Student: The target is gluconokinase from a Xanthomonadales bacterium: MNGLAARAHDDAPVIVVMGVSGCGKSTLAKWLAVHFGLTLIEADDHHSAANRAHMAAGLALTDAMREPFVRSLCRAIGSERGGCVVAFSALRRTHRQRLRALGRPLLFLHLDIDRSRAEQQLRARRGHFMPASLVNSQFDALESADGEPDVQILPVDASASELARRAILRIEPFLQQRFDALGGAAP

The starting minibinder is: MKKKYTKEEIKKMMKEFMRRGYPLPEEIFVKFLKKRMKKNGLEVIDDEEFYKKAFEEMEKEYKEEKKK

Co-folded model of the target and the binder:
Amino acid sequence: MNGLAARAHDDAPVIVVMGVSGCGKSTLAKWLAVHFGLTLIEADDHHSAANRAHMAAGLALTDAMREPFVRSLCRAIGSERGGCVVAFSALRRTHRQRLRALGRPLLFLHLDIDRSRAEQQLRARRGHFMPASLVNSQFDALESADGEPDVQILPVDASASELARRAILRIEPFLQQRFDALGGAAP
Amino acid sequence: MKKKYTKEEIKKMMKEFMRRGYPLPEEIFVKFLKKRMKKNGLEVIDDEEFYKKAFEEMEKEYKEEKKK
């Protein structure tokens, strides 16, 4: 029986950096992946060319348009044997539930940013102003995570390095708990 | 009296944890191991060079095992 390999797959952690566009998900997720030696999965890489064109035109995706994207993302996460950090908006409760259904140790870090700061950070990206309609649609799509015990809120109200430090402090106990639960070995 | 493990026993434990399939960076791995040892009432070896060398040996042995 190869229980070690199966346990590693089932026990491999998933850390989701979530939030609206402009909150800094990808930057923070990359830092965390490097810091913890985990694979980075960028959810936006899982959109079709058609979905990307639709969003580039300033148009919000429908649920039907998102479904293949969510399915592709879930397959990538489910295939990751060593654990991962995922940059994914995860604005809908159903999307968060889809990730939970994978059965992996799971932590969401919600980068909680106000609209004006999100707009400001999006404008600082090279090349384009973010239209107000797309920013508004992101906040309108955000479903409260109240009562979801695996979601922790990180206010985006400080420097990127301080945000990273705070995120690390939230993630370490989660990973330590998994490390401590490795059975049969002393210490 | 706290139970003391030899450096060789600790290296064996580190190899077992690595084989269980999550390669953490050295600093994080050692931090988690030390914290687990404290929680279990074990004396922690205060020799950072020991942990560094043990981690390097563990990685080298892991690579050799994969080649087989």

Tutor: All the structures and binding outcomes we discuss come from computation, and none is measured.

Student: What does Y22→D do to the binder?

Tutor: Predicted binding is greatly reduced. In the starting design, this loop tyrosine lies against target R178, but with aspartate the binder has no reliable placement. A short, charged side chain probably cannot replace the broad ring. The starting design remains the parent.

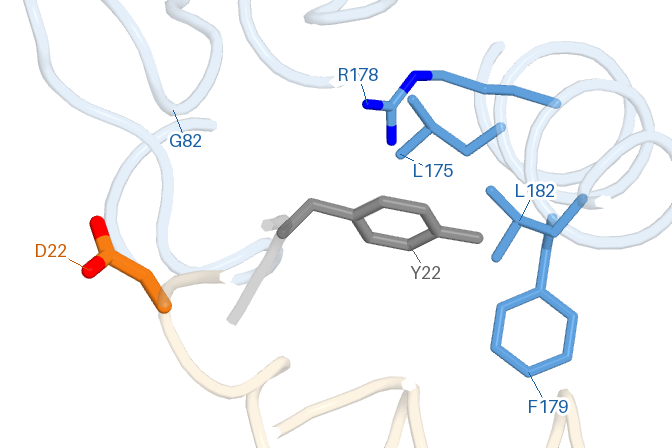
Y22→D overlaid on the parent's pose near target R178, F179 and L182, with the old side chain gray, the new one orange and target residues blue. Here and below, any dashes link polar atoms that lie close in one sampled model; the text counts only contacts that most of the models share.

Student: How about F32→S, in helix 2?

Tutor: This also leaves predicted binding much reduced. The phenylalanine covers target E172, L175, Q176 and F179, while the serine design finds no convincing pose. That helical face seems to need a sizeable nonpolar partner, so we keep the parent.

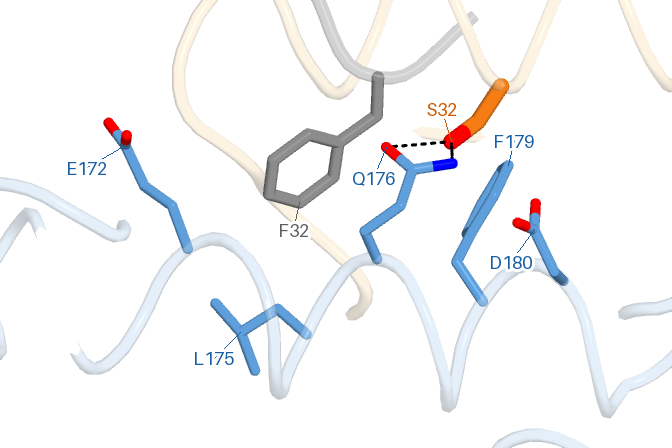
F32→S with target E172, L175, Q176 and F179.

Student: And F29→D together with F32→L?

Tutor: Predicted binding is sharply reduced, and the parent stays. Both phenylalanines in helix 2 touch target F179, and without them the pose is uncertain. Putting a charge beside that ring may be costly, but this design cannot separate the two changes.

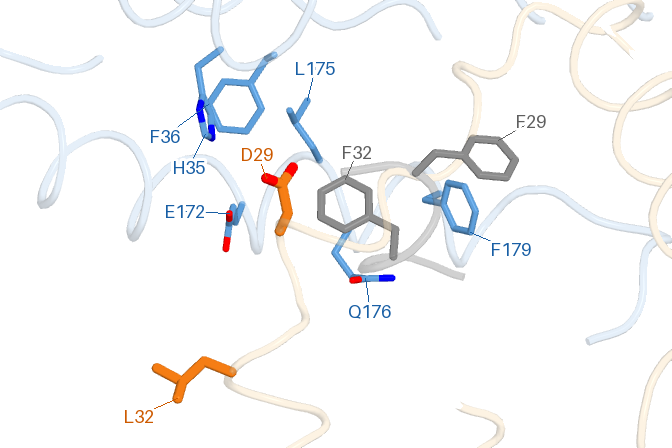
F29→D and F32→L overlaid on the parent's pose near target F36, L175 and F179.

Student: What if F32→L comes with P25→R?

Tutor: Predicted binding is improved, and this design becomes the parent. L32 loses contact with target E172 but keeps L175, Q176 and F179, along with a backbone hydrogen bond to Q176. In the loop, proline rested against target F36 and G37. Arginine touches target H35 and F36, hydrogen-bonds to the H35 backbone, and forms a backbone-to-backbone bond with F36.

Nearby, binder G21 and Y22 gain hydrogen bonds to the backbone of target G83 and D11, and binder L24 reaches target L38, though some contacts with target P187 disappear. Neither change earns the credit alone, but leucine's acceptability here suggests that F29→D was the earlier problem.

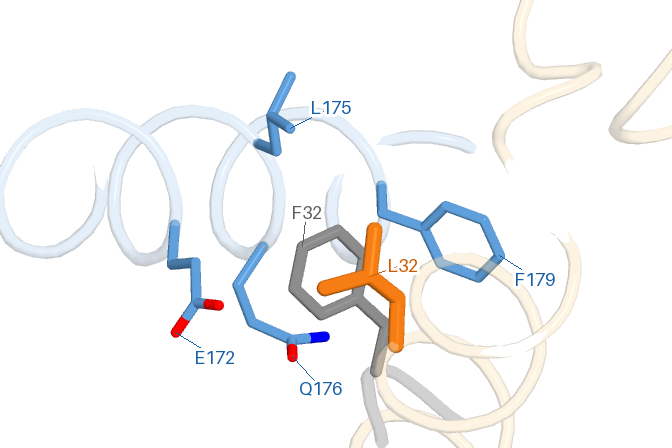
F32→L with target E172, L175, Q176 and F179.

Student: What happens with L24→K and R36→F?

Tutor: The pair greatly reduces predicted binding. Lysine gives up the nonpolar contact with target L38 and only grazes the target. In helix 2, arginine hydrogen-bonded to the backbone of target F179, D180 and L182; phenylalanine still touches that region, but its ring cannot make those bonds. The binder shifts, and its Y22 loses target D11 and P13. Either change could be responsible, and neither is kept.

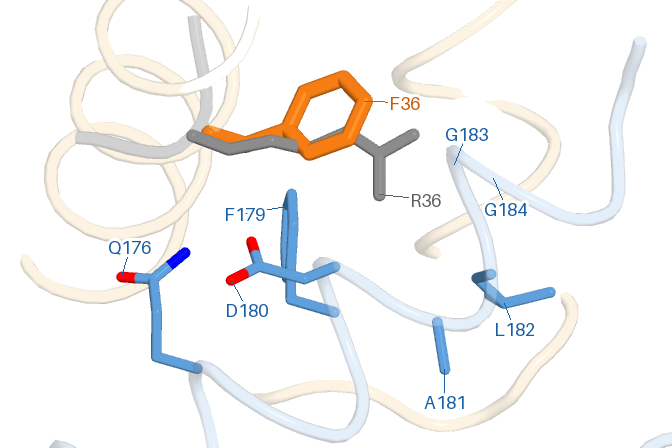
R36→F with target F179, D180, L182 and G183.

Student: What about Y22→N alone?

Tutor: Predicted binding is heavily reduced, so the parent stands. Its tyrosine now touches target D11, P13, R178, F179 and L182, and hydrogen-bonds to the D11 backbone. Asparagine meets only target G82, and binder G21 loses its bond to target G83. Since aspartate also fared poorly, the missing ring is a likelier explanation than charge.

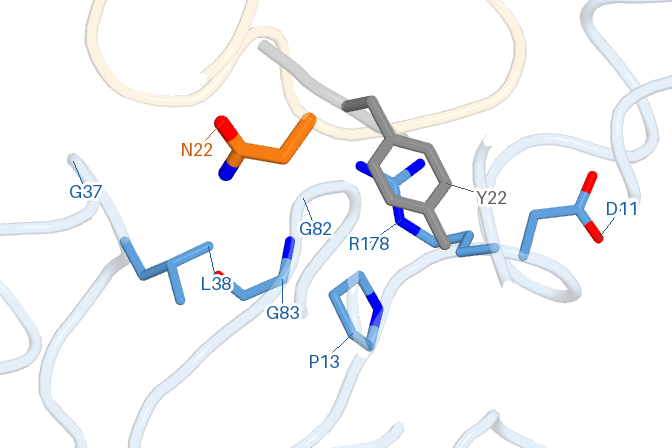
Y22→N with target D11, P13, G82 and R178.

Student: Suppose helix 2 takes L33→F and R36→K.

Tutor: Predicted binding is reduced, and both are dropped. F33 touches target F179 just as leucine did. Lysine preserves the positive charge but keeps only one of arginine's backbone partners, target D180. Arginine's branched tip may be better at bridging several carbonyls, although the bulkier F33 could also matter: binder Y22 loses target F179, and the bond from binder G21 to target G83 goes too.

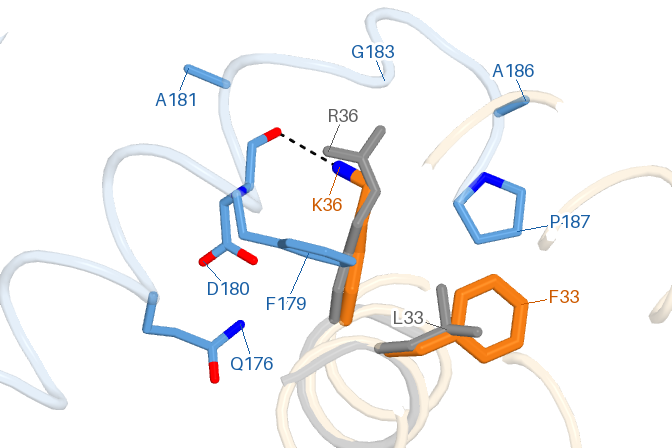
L33→F and R36→K with target F179 and D180.

Student: How do L24→F and K35→L fare?

Tutor: They bring a large reduction in predicted binding. F24 loses target L38 and only brushes target F36 and G37, while L35 touches target Q176 as lysine did. The new contacts that binder M13 and R36 make with the target's tail evidently do not compensate. The ring may fit poorly where leucine sat, but its effect is not isolated. The parent stays.

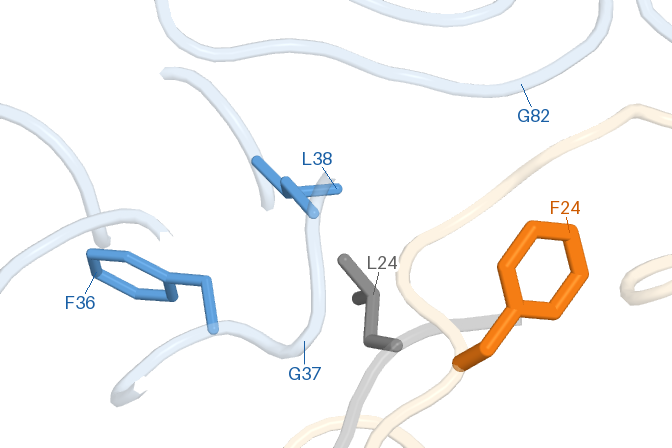
L24→F with target F36, G37 and L38.

Student: And P23→N, in the loop?

Tutor: This improves predicted binding and gives us a new parent. Proline and asparagine both merely skim target G37, while binder Y22 loses target D11 and binder R25 loses its packing against target H35. The contacts do not explain the gain. Removing proline's rigid ring might let the loop settle more comfortably, but that is a guess.

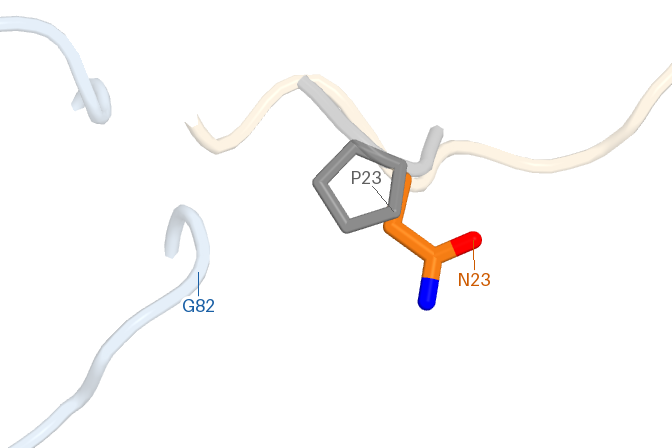
P23→N with target G82.

Student: What comes of R25→N with L32→F?

Tutor: Predicted binding is greatly reduced, and we keep the parent. There, R25 bonds to the backbone of target H35 and F36, and L32 sits against the target's helix; this design has no dependable pose. Phenylalanine worked at position 32 in the starting design, so suspicion falls on the shorter asparagine, though the combination may matter.

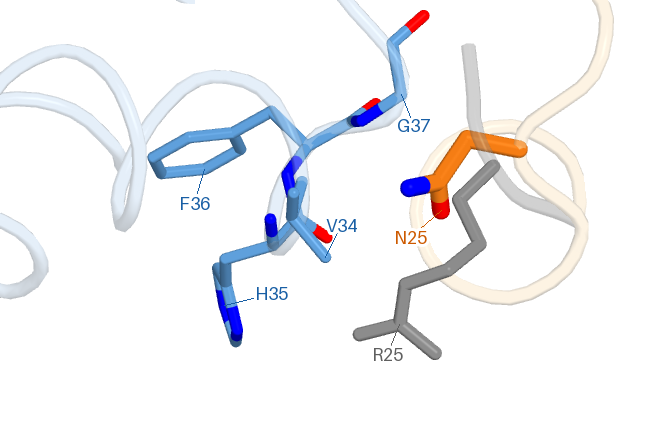
R25→N overlaid on the parent's pose near target H35 and F36.

Student: What about N23→S and K35→Q?

Tutor: Together they reduce predicted binding and are not carried forward. Serine, like asparagine, hardly meets the target. Glutamine keeps lysine's contact with target Q176 and adds a hydrogen bond to it, but binder G21 loses its backbone bond to target G83. A new hydrogen bond thus need not mean a better design, though we cannot tell which change is responsible.

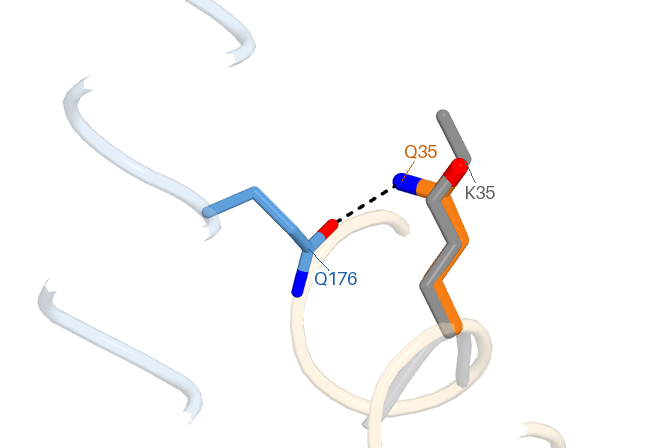
K35→Q with target Q176.

Student: And L32→D with R36→T?

Tutor: Predicted binding is severely reduced, with no trustworthy pose, so the parent holds. Aspartate puts a charge where leucine covered target L175 and F179. Threonine is probably too short to reach the backbone of target F179, D180 and L182 as arginine did. Both could contribute.

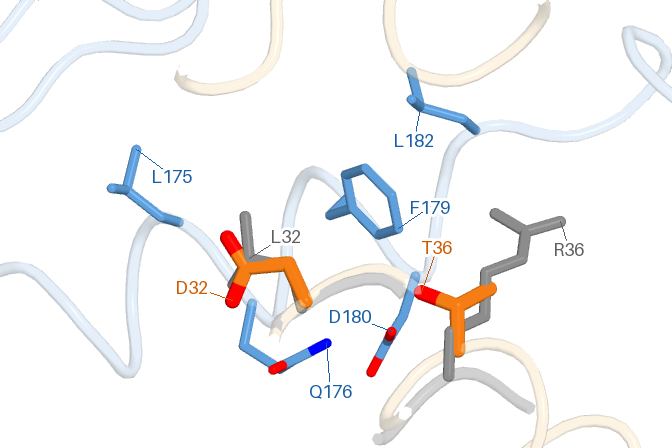
L32→D and R36→T overlaid on the parent's pose near target L175, F179, D180 and L182.

Student: What if L32→D is paired with R25→S?

Tutor: Again predicted binding is much reduced, and the binder's placement is uncertain. Serine lacks the reach that arginine had toward the target H35 backbone, and aspartate removes leucine's nonpolar surface. The changes are not separated, but every small polar residue tried at position 32 has come with a loss of the pose. We stay with the parent.

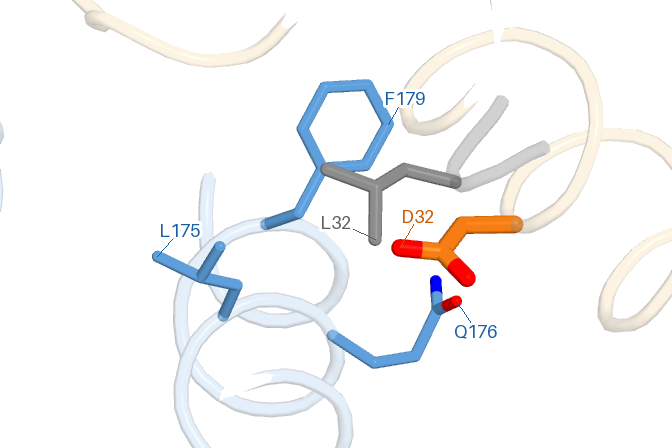
L32→D overlaid on the parent's pose near target L175, Q176 and F179.

Student: How does the binder take R36→Y and K39→R?

Tutor: Its predicted binding is reduced, so neither is kept. R39 preserves lysine's salt bridge with target D180. Tyrosine still touches target F179 and D180, but trades arginine's network of backbone hydrogen bonds for one to target G183. That trade is the likelier cause, though it is not tested alone.

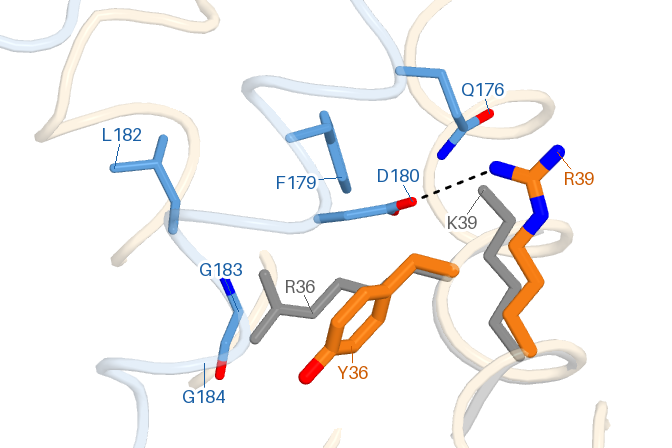
R36→Y and K39→R with target F179, D180 and G183.

Student: What do M13→K and L24→I do?

Tutor: Predicted binding is improved, and both are kept. In helix 1, lysine retains methionine's contact with target A186 and adds P187. Isoleucine holds on to target L38, as leucine did. Binder R36 and M37 also gain contacts with target P187, including a hydrogen bond from R36 to its backbone, while binder Y22 loses target R178. Closer engagement of the tail may help, but the credit belongs to the pair.

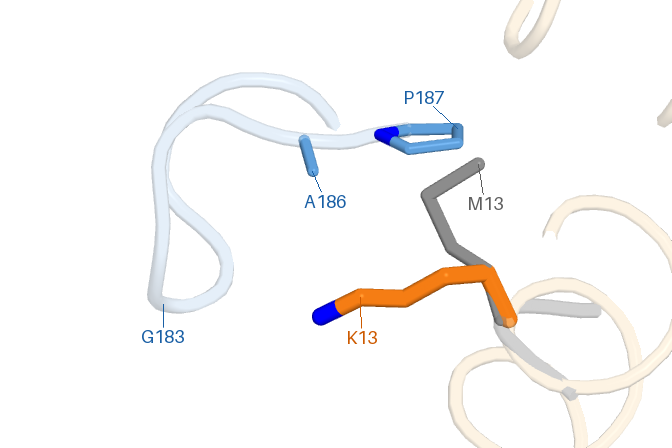
M13→K with target G183, A186 and P187.

Student: Which design is best overall?

Tutor: This one, carrying M13→K, P23→N, L24→I, P25→R and F32→L. Its predicted binding is greatly improved over the start, and its modelled interface is confident.

Its sequence is: MKKKYTKEEIKKKMKEFMRRGYNIREEIFVKLLKKRMKKNGLEVIDDEEFYKKAFEEMEKEYKEEKKK

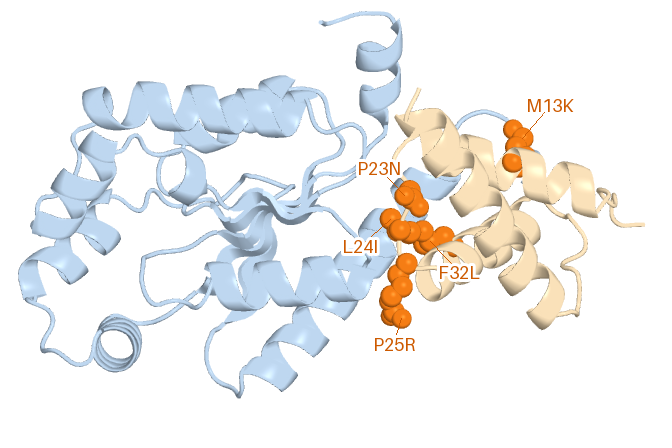
The whole final complex, with the target pale blue, the binder pale orange and side chains that differ from the start as orange spheres.

Student: So what does this target want from a binder?

Tutor: The predictions favor nonpolar cover around target L175, F179 and L182, supplied by binder F17, Y22, L32 and L33. Single changes give the firmest evidence: position 22 favors tyrosine over aspartate or asparagine, and position 32 needs hydrophobic bulk.

Paired changes suggest keeping binder R36 for the target backbone from F179 into the tail, R25 for the backbone of target H35 and F36, and leucine or isoleucine at 24 for target L38. Binder K31 and K39 form salt bridges with target E172 and D180, though neither charge is ever removed. At binder position 23, asparagine is favored over proline.

The predictions argue against small polar residues at binder positions 22 and 32 and, less directly, against aspartate at 29, lysine or phenylalanine at 24, and replacing either R25 or R36.